# Mutating an antibody Fv against ComFB

The target is late competence development protein ComFB: MYVVKNLMEEVVQKYYEKIIDELDVCKCEKCKADVMALALNRLPPRYCVTEEGKMYVKLKELEIQFEIDIIAALAAAAYIVKNNMRHEERDCKNEM

The starting Fv, with each chain numbered sequentially: VH: QVQLVQSGGGVVQPGRSLKLSCLASGYDFDVTFMNWVKQRPGRGLEWIGRILPYINLLHYNQDFKDRFTISRDKSKNTLYLQMNSLRPEDTAVYYCARQEGGKFEDWGQGTLVTVSS VL: DIQMTQSPSTLSASVGDRVTITCKASENIYNSLSWYQQKPGKAPKLLIYGASNLETGVPSRFSGSGSGTDFTLTISSLQPDDFATYYCGQNYKSISTFGQGTKVEVK

This is the structural model for those sequences.
Amino acid sequence: MYVVKNLMEEVVQKYYEKIIDELDVCKCEKCKADVMALALNRLPPRYCVTEEGKMYVKLKELEIQFEIDIIAALAAAAYIVKNNMRHEERDCKNEM
Amino acid sequence: QVQLVQSGGGVVQPGRSLKLSCLASGYDFDVTFMNWVKQRPGRGLEWIGRILPYINLLHYNQDFKDRFTISRDKSKNTLYLQMNSLRPEDTAVYYCARQEGGKFEDWGQGTLVTVSS
Amino acid sequence: DIQMTQSPSTLSASVGDRVTITCKASENIYNSLSWYQQKPGKAPKLLIYGASNLETGVPSRFSGSGSGTDFTLTISSLQPDDFATYYCGQNYKSISTFGQGTKVEVK
């Protein structure tokens, strides 16, 4: 079965998890979703048509090619989320 | 419009230290990679390192890492290069450059450092 | 680190000539290659990015081609303003490197 997928989503998720502690931003589900969305909108999409189970080779290639861009996008997203938080700090702490 | 205004150069004796400055304006300094590049007289460009100011993420050319330190002051939108234990071969023009993706899009005017006795 | 080797080191040319400069990477950098022009006493100026994309304000006589390890900068008809030194640079990984430069001078 063939799927259409933006492979950038998977690669950005991996880098988020690697660097979230350095981003100085709330880690709750709301803030995570906002950071992910903002970061992805700053990056070129990489839609691919691929068979299920063959995706990880293409993911490695994207990681190698876009590492600097992905880190910058996540930092910019975290900066925006940190400065524009729309929920109380109590909600963020409850997810820890 | 982006502006990168450099300062802090001069003539210094070997073994001394010098701190170069690069004042940035016209873009989001905190979330843009900034670079230092060295050019000896009559020679090519040599990358020193870069910083992402918001998270203080640093990448260095290994040849410079032991004596040169990149830093910033986010409140002043200023990039710094601290150069220690200076040698005659550090005599060069030093550039700061703003990076967008894979390109050094904007460059400062350059700062001359002369290391001589 | 990824080594970038330019050729030739020096090139003598006349106004109107077609000029070709090459840059070779020691490993695959895909299209993560930029070209810069530098005149004496001035900072480098970006010409081409992503191997083939012309930066805003750069004359169309400049073009870039290549991918992987072999890249070319072409000036289709050399103008007096084009006598300068040209550098390729890569920012593919966390370590950036430049070629050693190609000086284009008056024949």

All structures and effects on binding described here are computed, not measured.

## The CDR1 loops

Problem: What happens when D is changed to P at position 30 of VH, in CDR-H1?

Solution: The mutation is expected to enhance affinity, and this design becomes the template, the best so far and the basis for the next step. Both side chains lie against target Y79, so the contacts do not explain the gain. Proline may stiffen the loop, or removing a charge beside the aromatic ring may help.

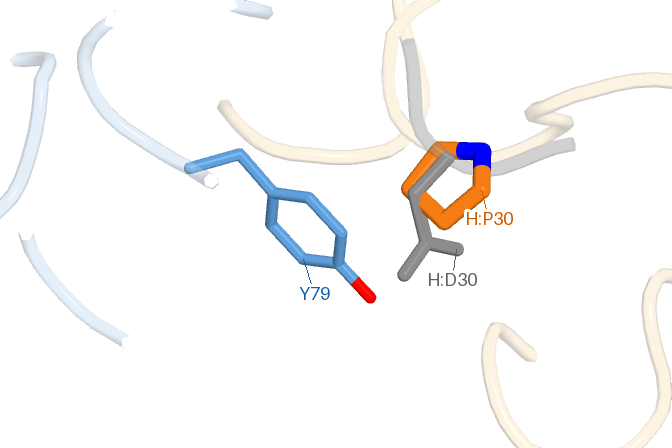
D to P at VH position 30 beside target Y79, with the old side chain gray, the new one orange and the target blue. Dashes in these pictures mark polar contacts in a single prediction; the text follows the consensus of the predictions, so the two can differ.

Problem: How does V to G at VH position 31 fare together with Y to V at VL position 30?

Solution: The pair is predicted to be neutral, and the template stays. VH V31 rests on target A75, A76 and Y79, whereas glycine only grazes A72, A75 and A76. In CDR-L1, valine keeps the tyrosine's contact with target Q65 but loses E61. Elsewhere VH F33 leaves target I71, while VH L52 gains I71 and A72 and VL Y92 gains Q65, which may offset the losses.

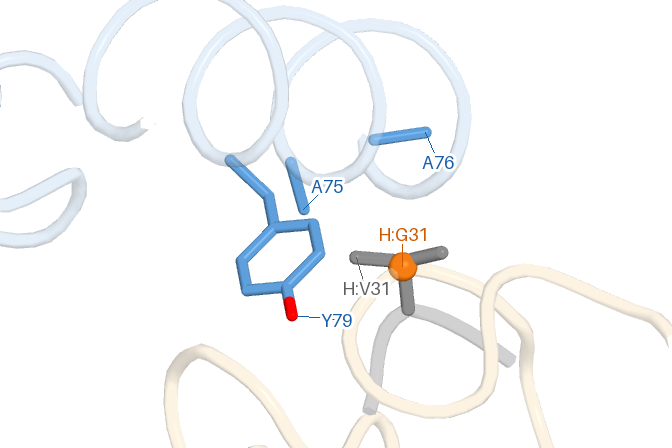
V to G at VH position 31, with target A75, A76 and Y79.

## The CDR3 loops

Problem: What does G to R at VH position 102, in CDR-H3, do?

Solution: The design ranks about level with the template and is set aside. Glycine has no lasting contact, while arginine forms a salt bridge with target D69 and a hydrogen bond to the Q65 backbone. VL Y92 also gains target Q65, and VH F33 loses I71. The cost of ordering and desolvating a long charged side chain may cancel the new bonds.

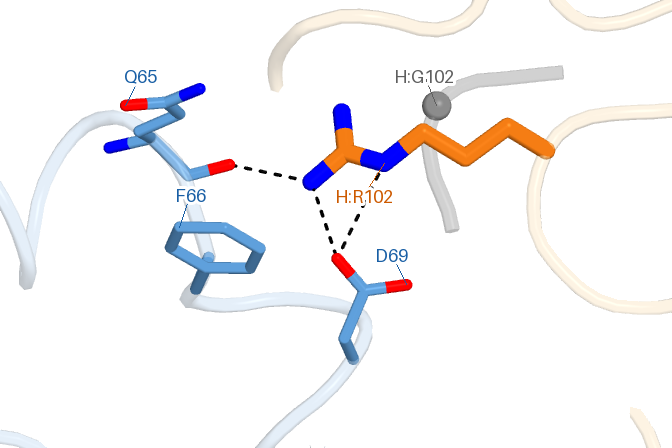
G to R at VH position 102, with target Q65, F66 and D69.

Problem: In CDR-L3 of VL, what follows from Y to N at position 92 plus K to L at position 93?

Solution: Together they are predicted to be beneficial, and both enter the template. Where tyrosine leans on target I64, asparagine lies against Q65, hydrogen-bonds to its backbone and makes a main-chain hydrogen bond with the I68 backbone. Leucine takes over the nonpolar contact with target I64, replacing a lysine that only brushes I68. VH R50 also gains target I68, and the VL S94 backbone bonds to E67. The loop seems to fit this helix better, but neither mutation can be credited alone.

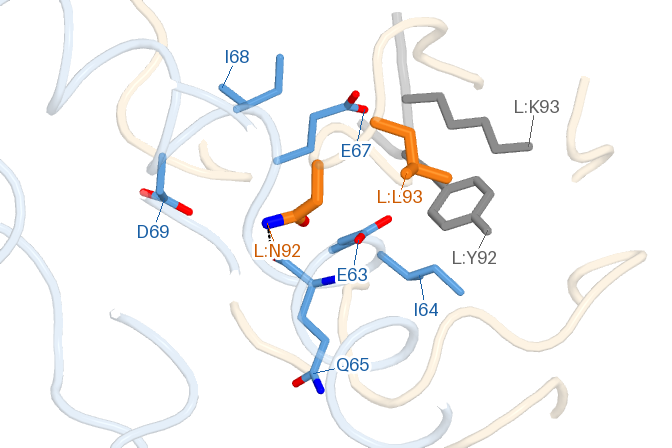
Y to N at VL position 92 and K to L at 93, with target I64, Q65, E67 and I68 among the residues drawn.

## CDR-H2 and the neighboring loops

Problem: What about I to L at VH position 55, in CDR-H2, with S to M at VL position 94, in CDR-L3?

Solution: Affinity is expected to change little, so neither is kept. Leucine holds on to target L23 and trades E22 for A75. Methionine loses serine's side-chain hydrogen bond to target E67 but preserves the backbone bond, which needs no hydroxyl.

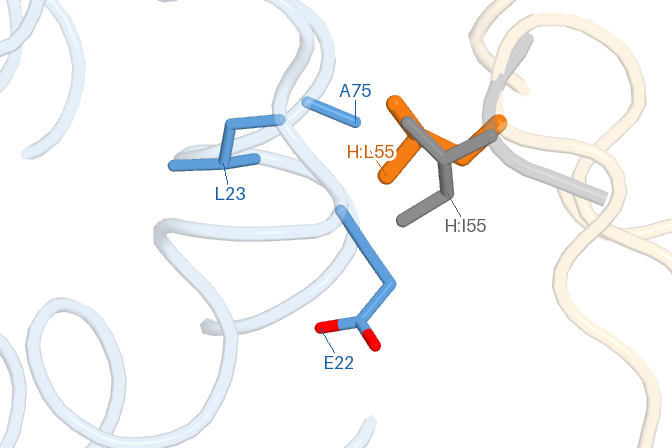
I to L at VH position 55, with target E22, L23 and A75.

Problem: How does the design respond to F to R at VH position 33, in CDR-H1?

Solution: This mutation is predicted to be strongly deleterious and is dropped. Phenylalanine covers a nonpolar patch of target I68, I71 and A72. With arginine the complex cannot be modelled reliably, so its contacts are unknown. A plausible cause is a charge placed on a surface with nothing to balance it.

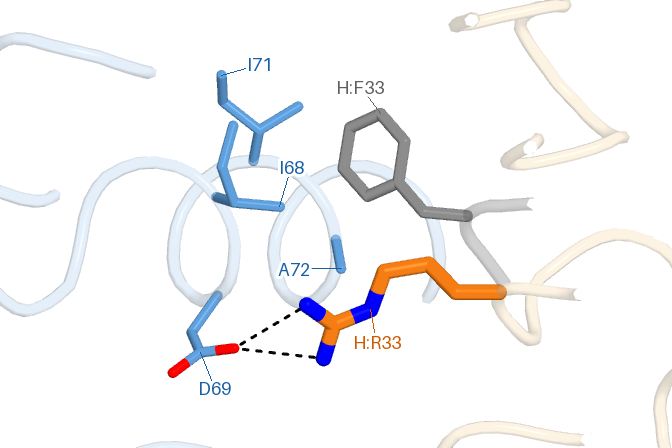
F to R at VH position 33, with target I68, D69, I71 and A72.

Problem: What is the effect of Y to F at VH position 54, in CDR-H2?

Solution: The prediction is neutral, and tyrosine remains. Removing the hydroxyl removes hydrogen bonds to the backbone of target L23 and D24, but the ring still sits on A78 and Y79 and now reaches K82. Ring packing may matter more here than those bonds.

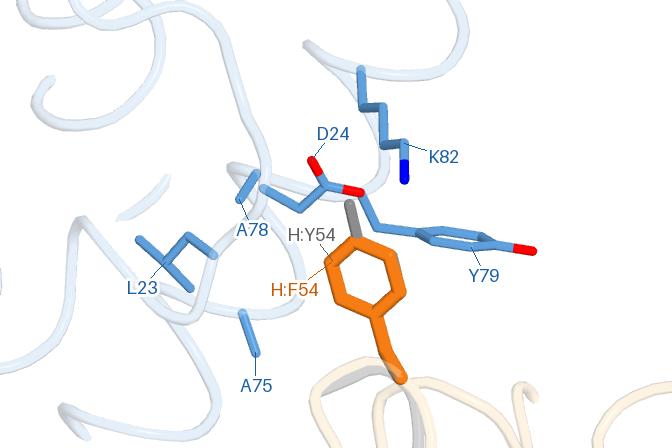
Y to F at VH position 54, with target L23, D24, A75, A78, Y79 and K82.

## CDR-L1

Problem: Where does N to S at VL position 31 rank?

Solution: It ranks alongside the template, which is unchanged. Asparagine only skims target Q65, and the shorter serine has no regular partner, so there seems to be little to lose.

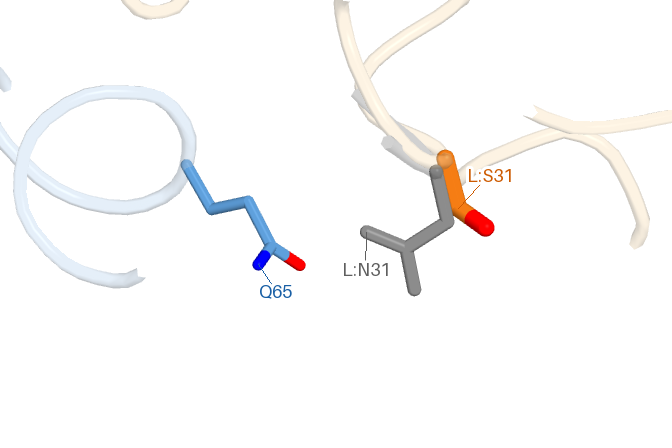
N to S at VL position 31, with target Q65.

Problem: And N to K at the same VL position 31?

Solution: This step is also predicted to be neutral and is not carried forward. Despite its length and charge, lysine meets target Q65 as faintly as asparagine does. The position appears to lie at the rim of the interface.

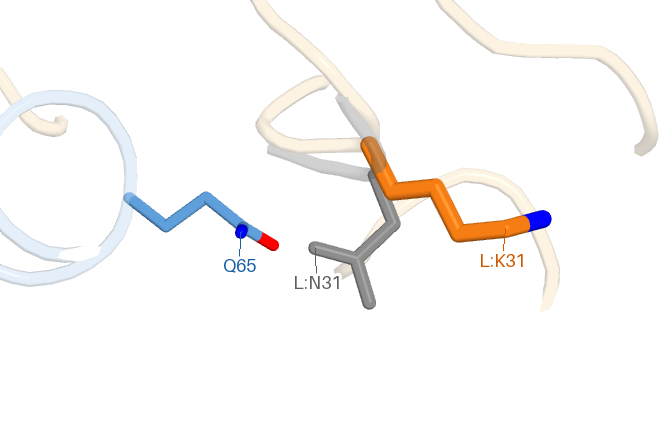
N to K at VL position 31, with target Q65.

Problem: What comes of Y to H at VL position 30?

Solution: No real shift in affinity is expected, and the template keeps tyrosine. The smaller ring retains target E61 and Q65 while giving up I64. As with valine earlier, contact with Q65 survives, and the full tyrosine ring seems dispensable.

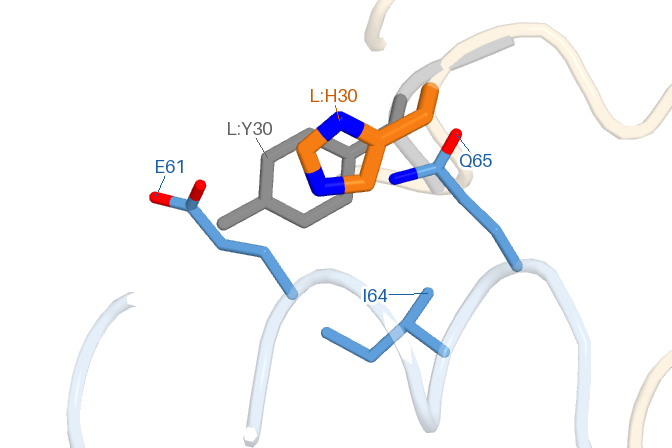
Y to H at VL position 30, with target E61, I64 and Q65.

## Across the VH loops

Problem: How does I to L at VH position 55 behave on its own?

Solution: Alone it is predicted to be neutral, so isoleucine stays. The contact again moves from target E22 to A75, with L23 retained. For nonpolar side chains of equal size, this looks like an even trade.

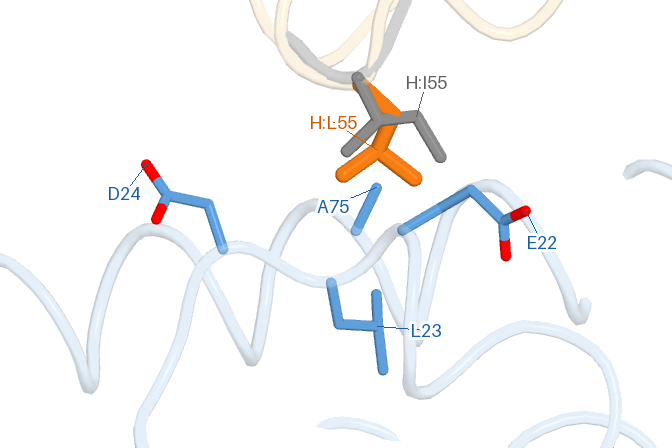
I to L at VH position 55, with target E22, L23, D24 and A75.

Problem: What happens with V to S at VH position 31, in CDR-H1?

Solution: The mutation is expected to reduce affinity sharply and is discarded. Valine fits against target A76 and Y79, whereas serine scarcely reaches A72. Neighbors lose contacts too: VH P30 with target Y79, VH F33 with A72, and VH Y54 with the L23 backbone, although VH I55 gains A75. Glycine is tolerated here in an earlier paired step, so lost bulk may be less to blame than a polar hydroxyl facing a nonpolar patch.

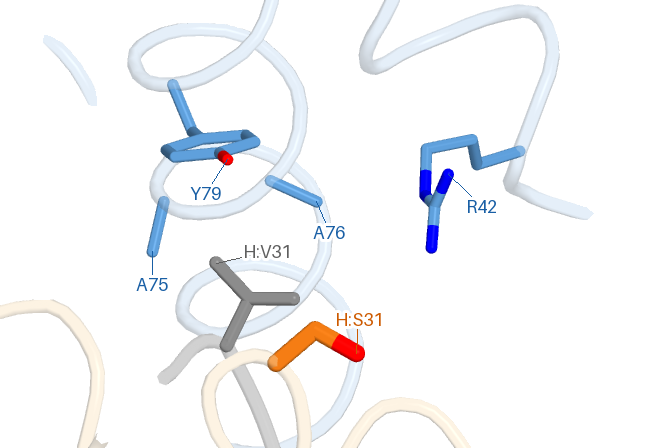
V to S at VH position 31, with target R42, A75, A76 and Y79.

Problem: How does G to K at VH position 101, in CDR-H3, compare with the template?

Solution: The two rank about the same, and glycine is retained. The glycine backbone hydrogen-bonds to target D69, which lysine hardly contacts despite its opposite charge. The backbone of VH G102 picks up a bond to D69 instead, possibly making up the difference.

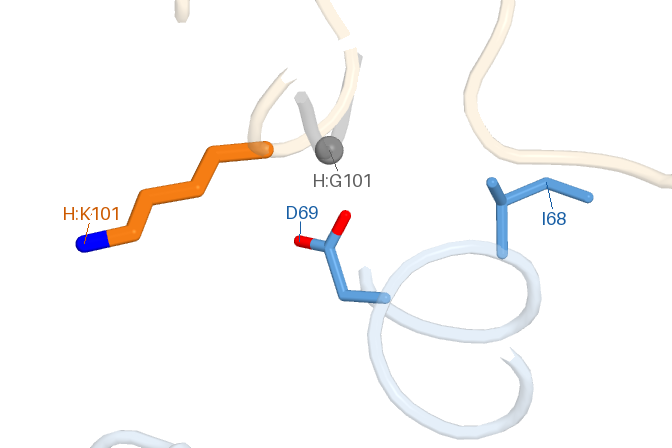
G to K at VH position 101, with target I68 and D69.

## Back to the CDR1 loops

Problem: What does P to A at VH position 30 change?

Solution: Predicted affinity holds steady, and proline stays. Alanine loses the contact with target Y79 at no evident cost. This suggests that the gain in the first step owes more to removing aspartate than to proline's rigidity or packing.

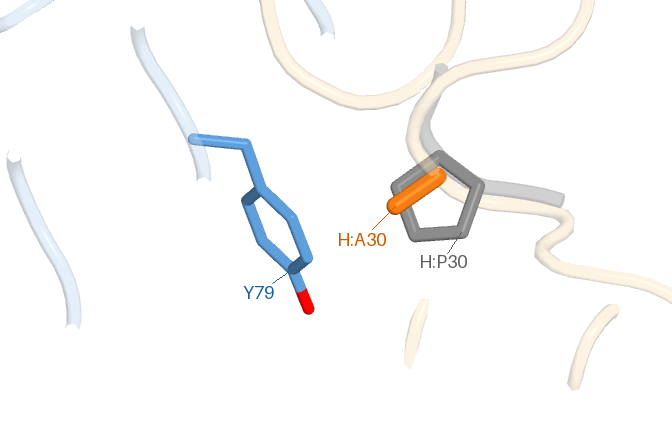
P to A at VH position 30, with target Y79.

Problem: What is predicted for S to T at VL position 32?

Solution: The mutation is predicted to be neutral and is left out. Serine lies just within reach of target I64 and Q65, and threonine, with its extra methyl group, settles against Q65. Closer contact with this polar residue apparently adds little.

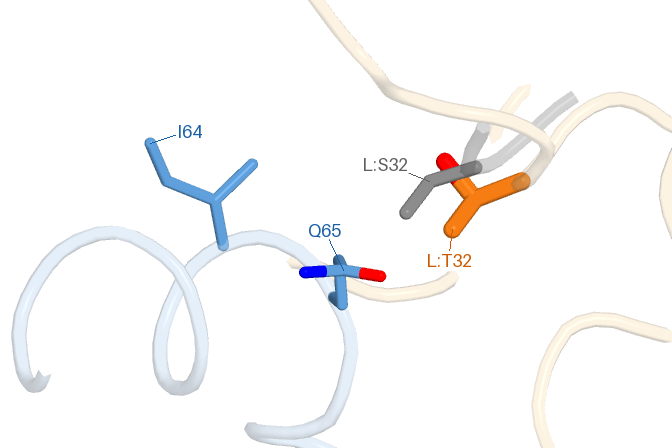
S to T at VL position 32, with target I64 and Q65.

## Along CDR-H2

Problem: How does I to T at VH position 55 fare?

Solution: It ranks neither clearly higher nor lower, leaving the template as it is. Threonine, branched like isoleucine, keeps the contacts with target E22 and L23, and VH Y54 gains K82. This site seems to accept some polarity, perhaps because it borders a charged residue.

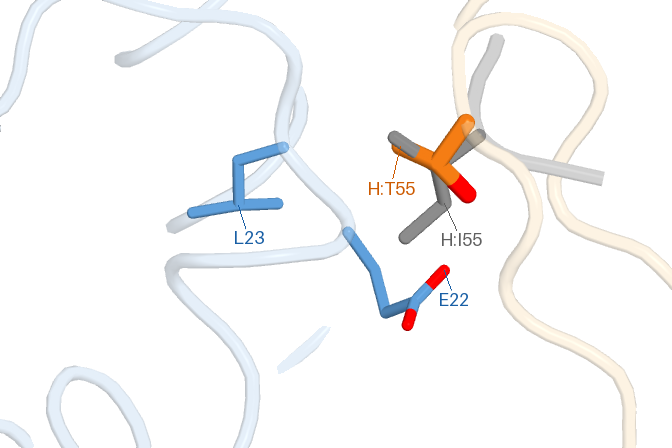
I to T at VH position 55, with target E22 and L23.

Problem: What follows from L to R at VH position 57?

Solution: The design ranks higher and becomes the template. Leucine makes only glancing contact with target E22 and I71, while arginine forms a salt bridge with E22 and lies along I71. Its charged tip and long aliphatic stem probably suit a spot where acidic and nonpolar residues meet. Nearby, VH I55 gains target A75, and VH Y54 loses its bond to the L23 backbone.

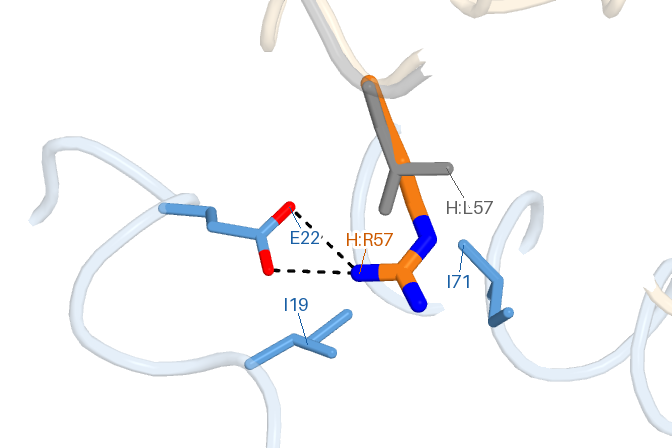
L to R at VH position 57, with target I19, E22 and I71.

Problem: What about Y to W at position 54 together with R to W at position 57, both in VH?

Solution: The combination is expected to reduce affinity, so the template stands. VH W54 adds target A75 to A78 and Y79. VH W57 touches target I19, E22 and I71 but cannot form the salt bridge. Meanwhile VH L52 loses target I71 and VH I55 loses A75. The missing charge or crowding by the larger rings could be responsible, and this step does not separate the mutations.

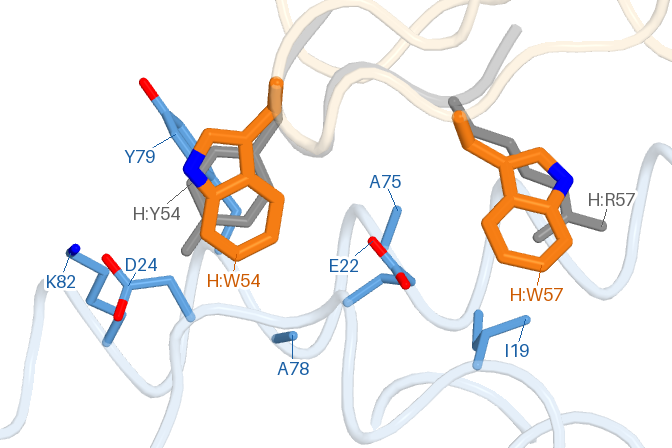
Y to W at VH position 54 and R to W at 57, with target I19, E22, A75, A78 and Y79 among the residues drawn.

## The whole interface

The best design carries D to P at position 30 and L to R at position 57 in VH, with Y to N at position 92 and K to L at position 93 in VL. It ranks far higher than the starting Fv, and its interface is modelled with confidence.

Its sequence is: VH: QVQLVQSGGGVVQPGRSLKLSCLASGYDFPVTFMNWVKQRPGRGLEWIGRILPYINRLHYNQDFKDRFTISRDKSKNTLYLQMNSLRPEDTAVYYCARQEGGKFEDWGQGTLVTVSS VL: DIQMTQSPSTLSASVGDRVTITCKASENIYNSLSWYQQKPGKAPKLLIYGASNLETGVPSRFSGSGSGTDFTLTISSLQPDDFATYYCGQNNLSISTFGQGTKVEVK

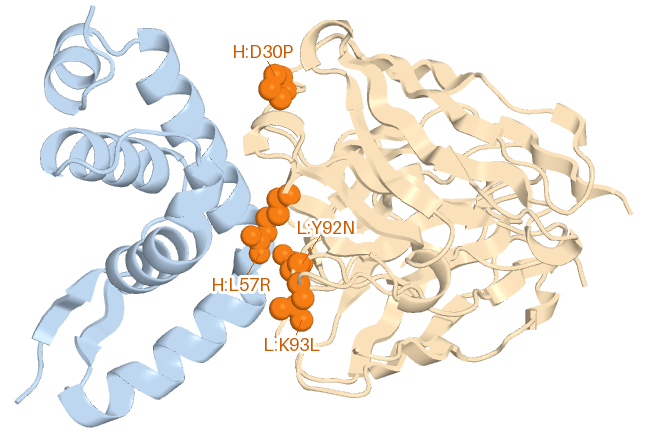
The final complex, with the target pale blue, the binder pale orange and the side chains that differ from the start as orange spheres.

The predictions favor a nonpolar VH surface over the target helix from I68 to Y79. VH F33 covers target I68, I71 and A72, VH V31 meets A76 and Y79, and VH L52 rests on I71 and A75. Tyrosine or phenylalanine at VH 54 suits target A78 and Y79, and proline or alanine appears preferable to aspartate at VH 30. Beside this patch, arginine is favored at VH 57, where it pairs with target E22.

In VL, the predictions favor N92 and L93 together, which supply hydrogen bonds to the target backbone and nonpolar contact with I64, while the VL S94 backbone bonds to target E67. VL 30 to 32 and VH 55, 101 and 102 accept the mutations tried without predicted gain, even where new contacts form. The changes to avoid are arginine at VH 33, serine at VH 31, and paired tryptophans at VH 54 and 57.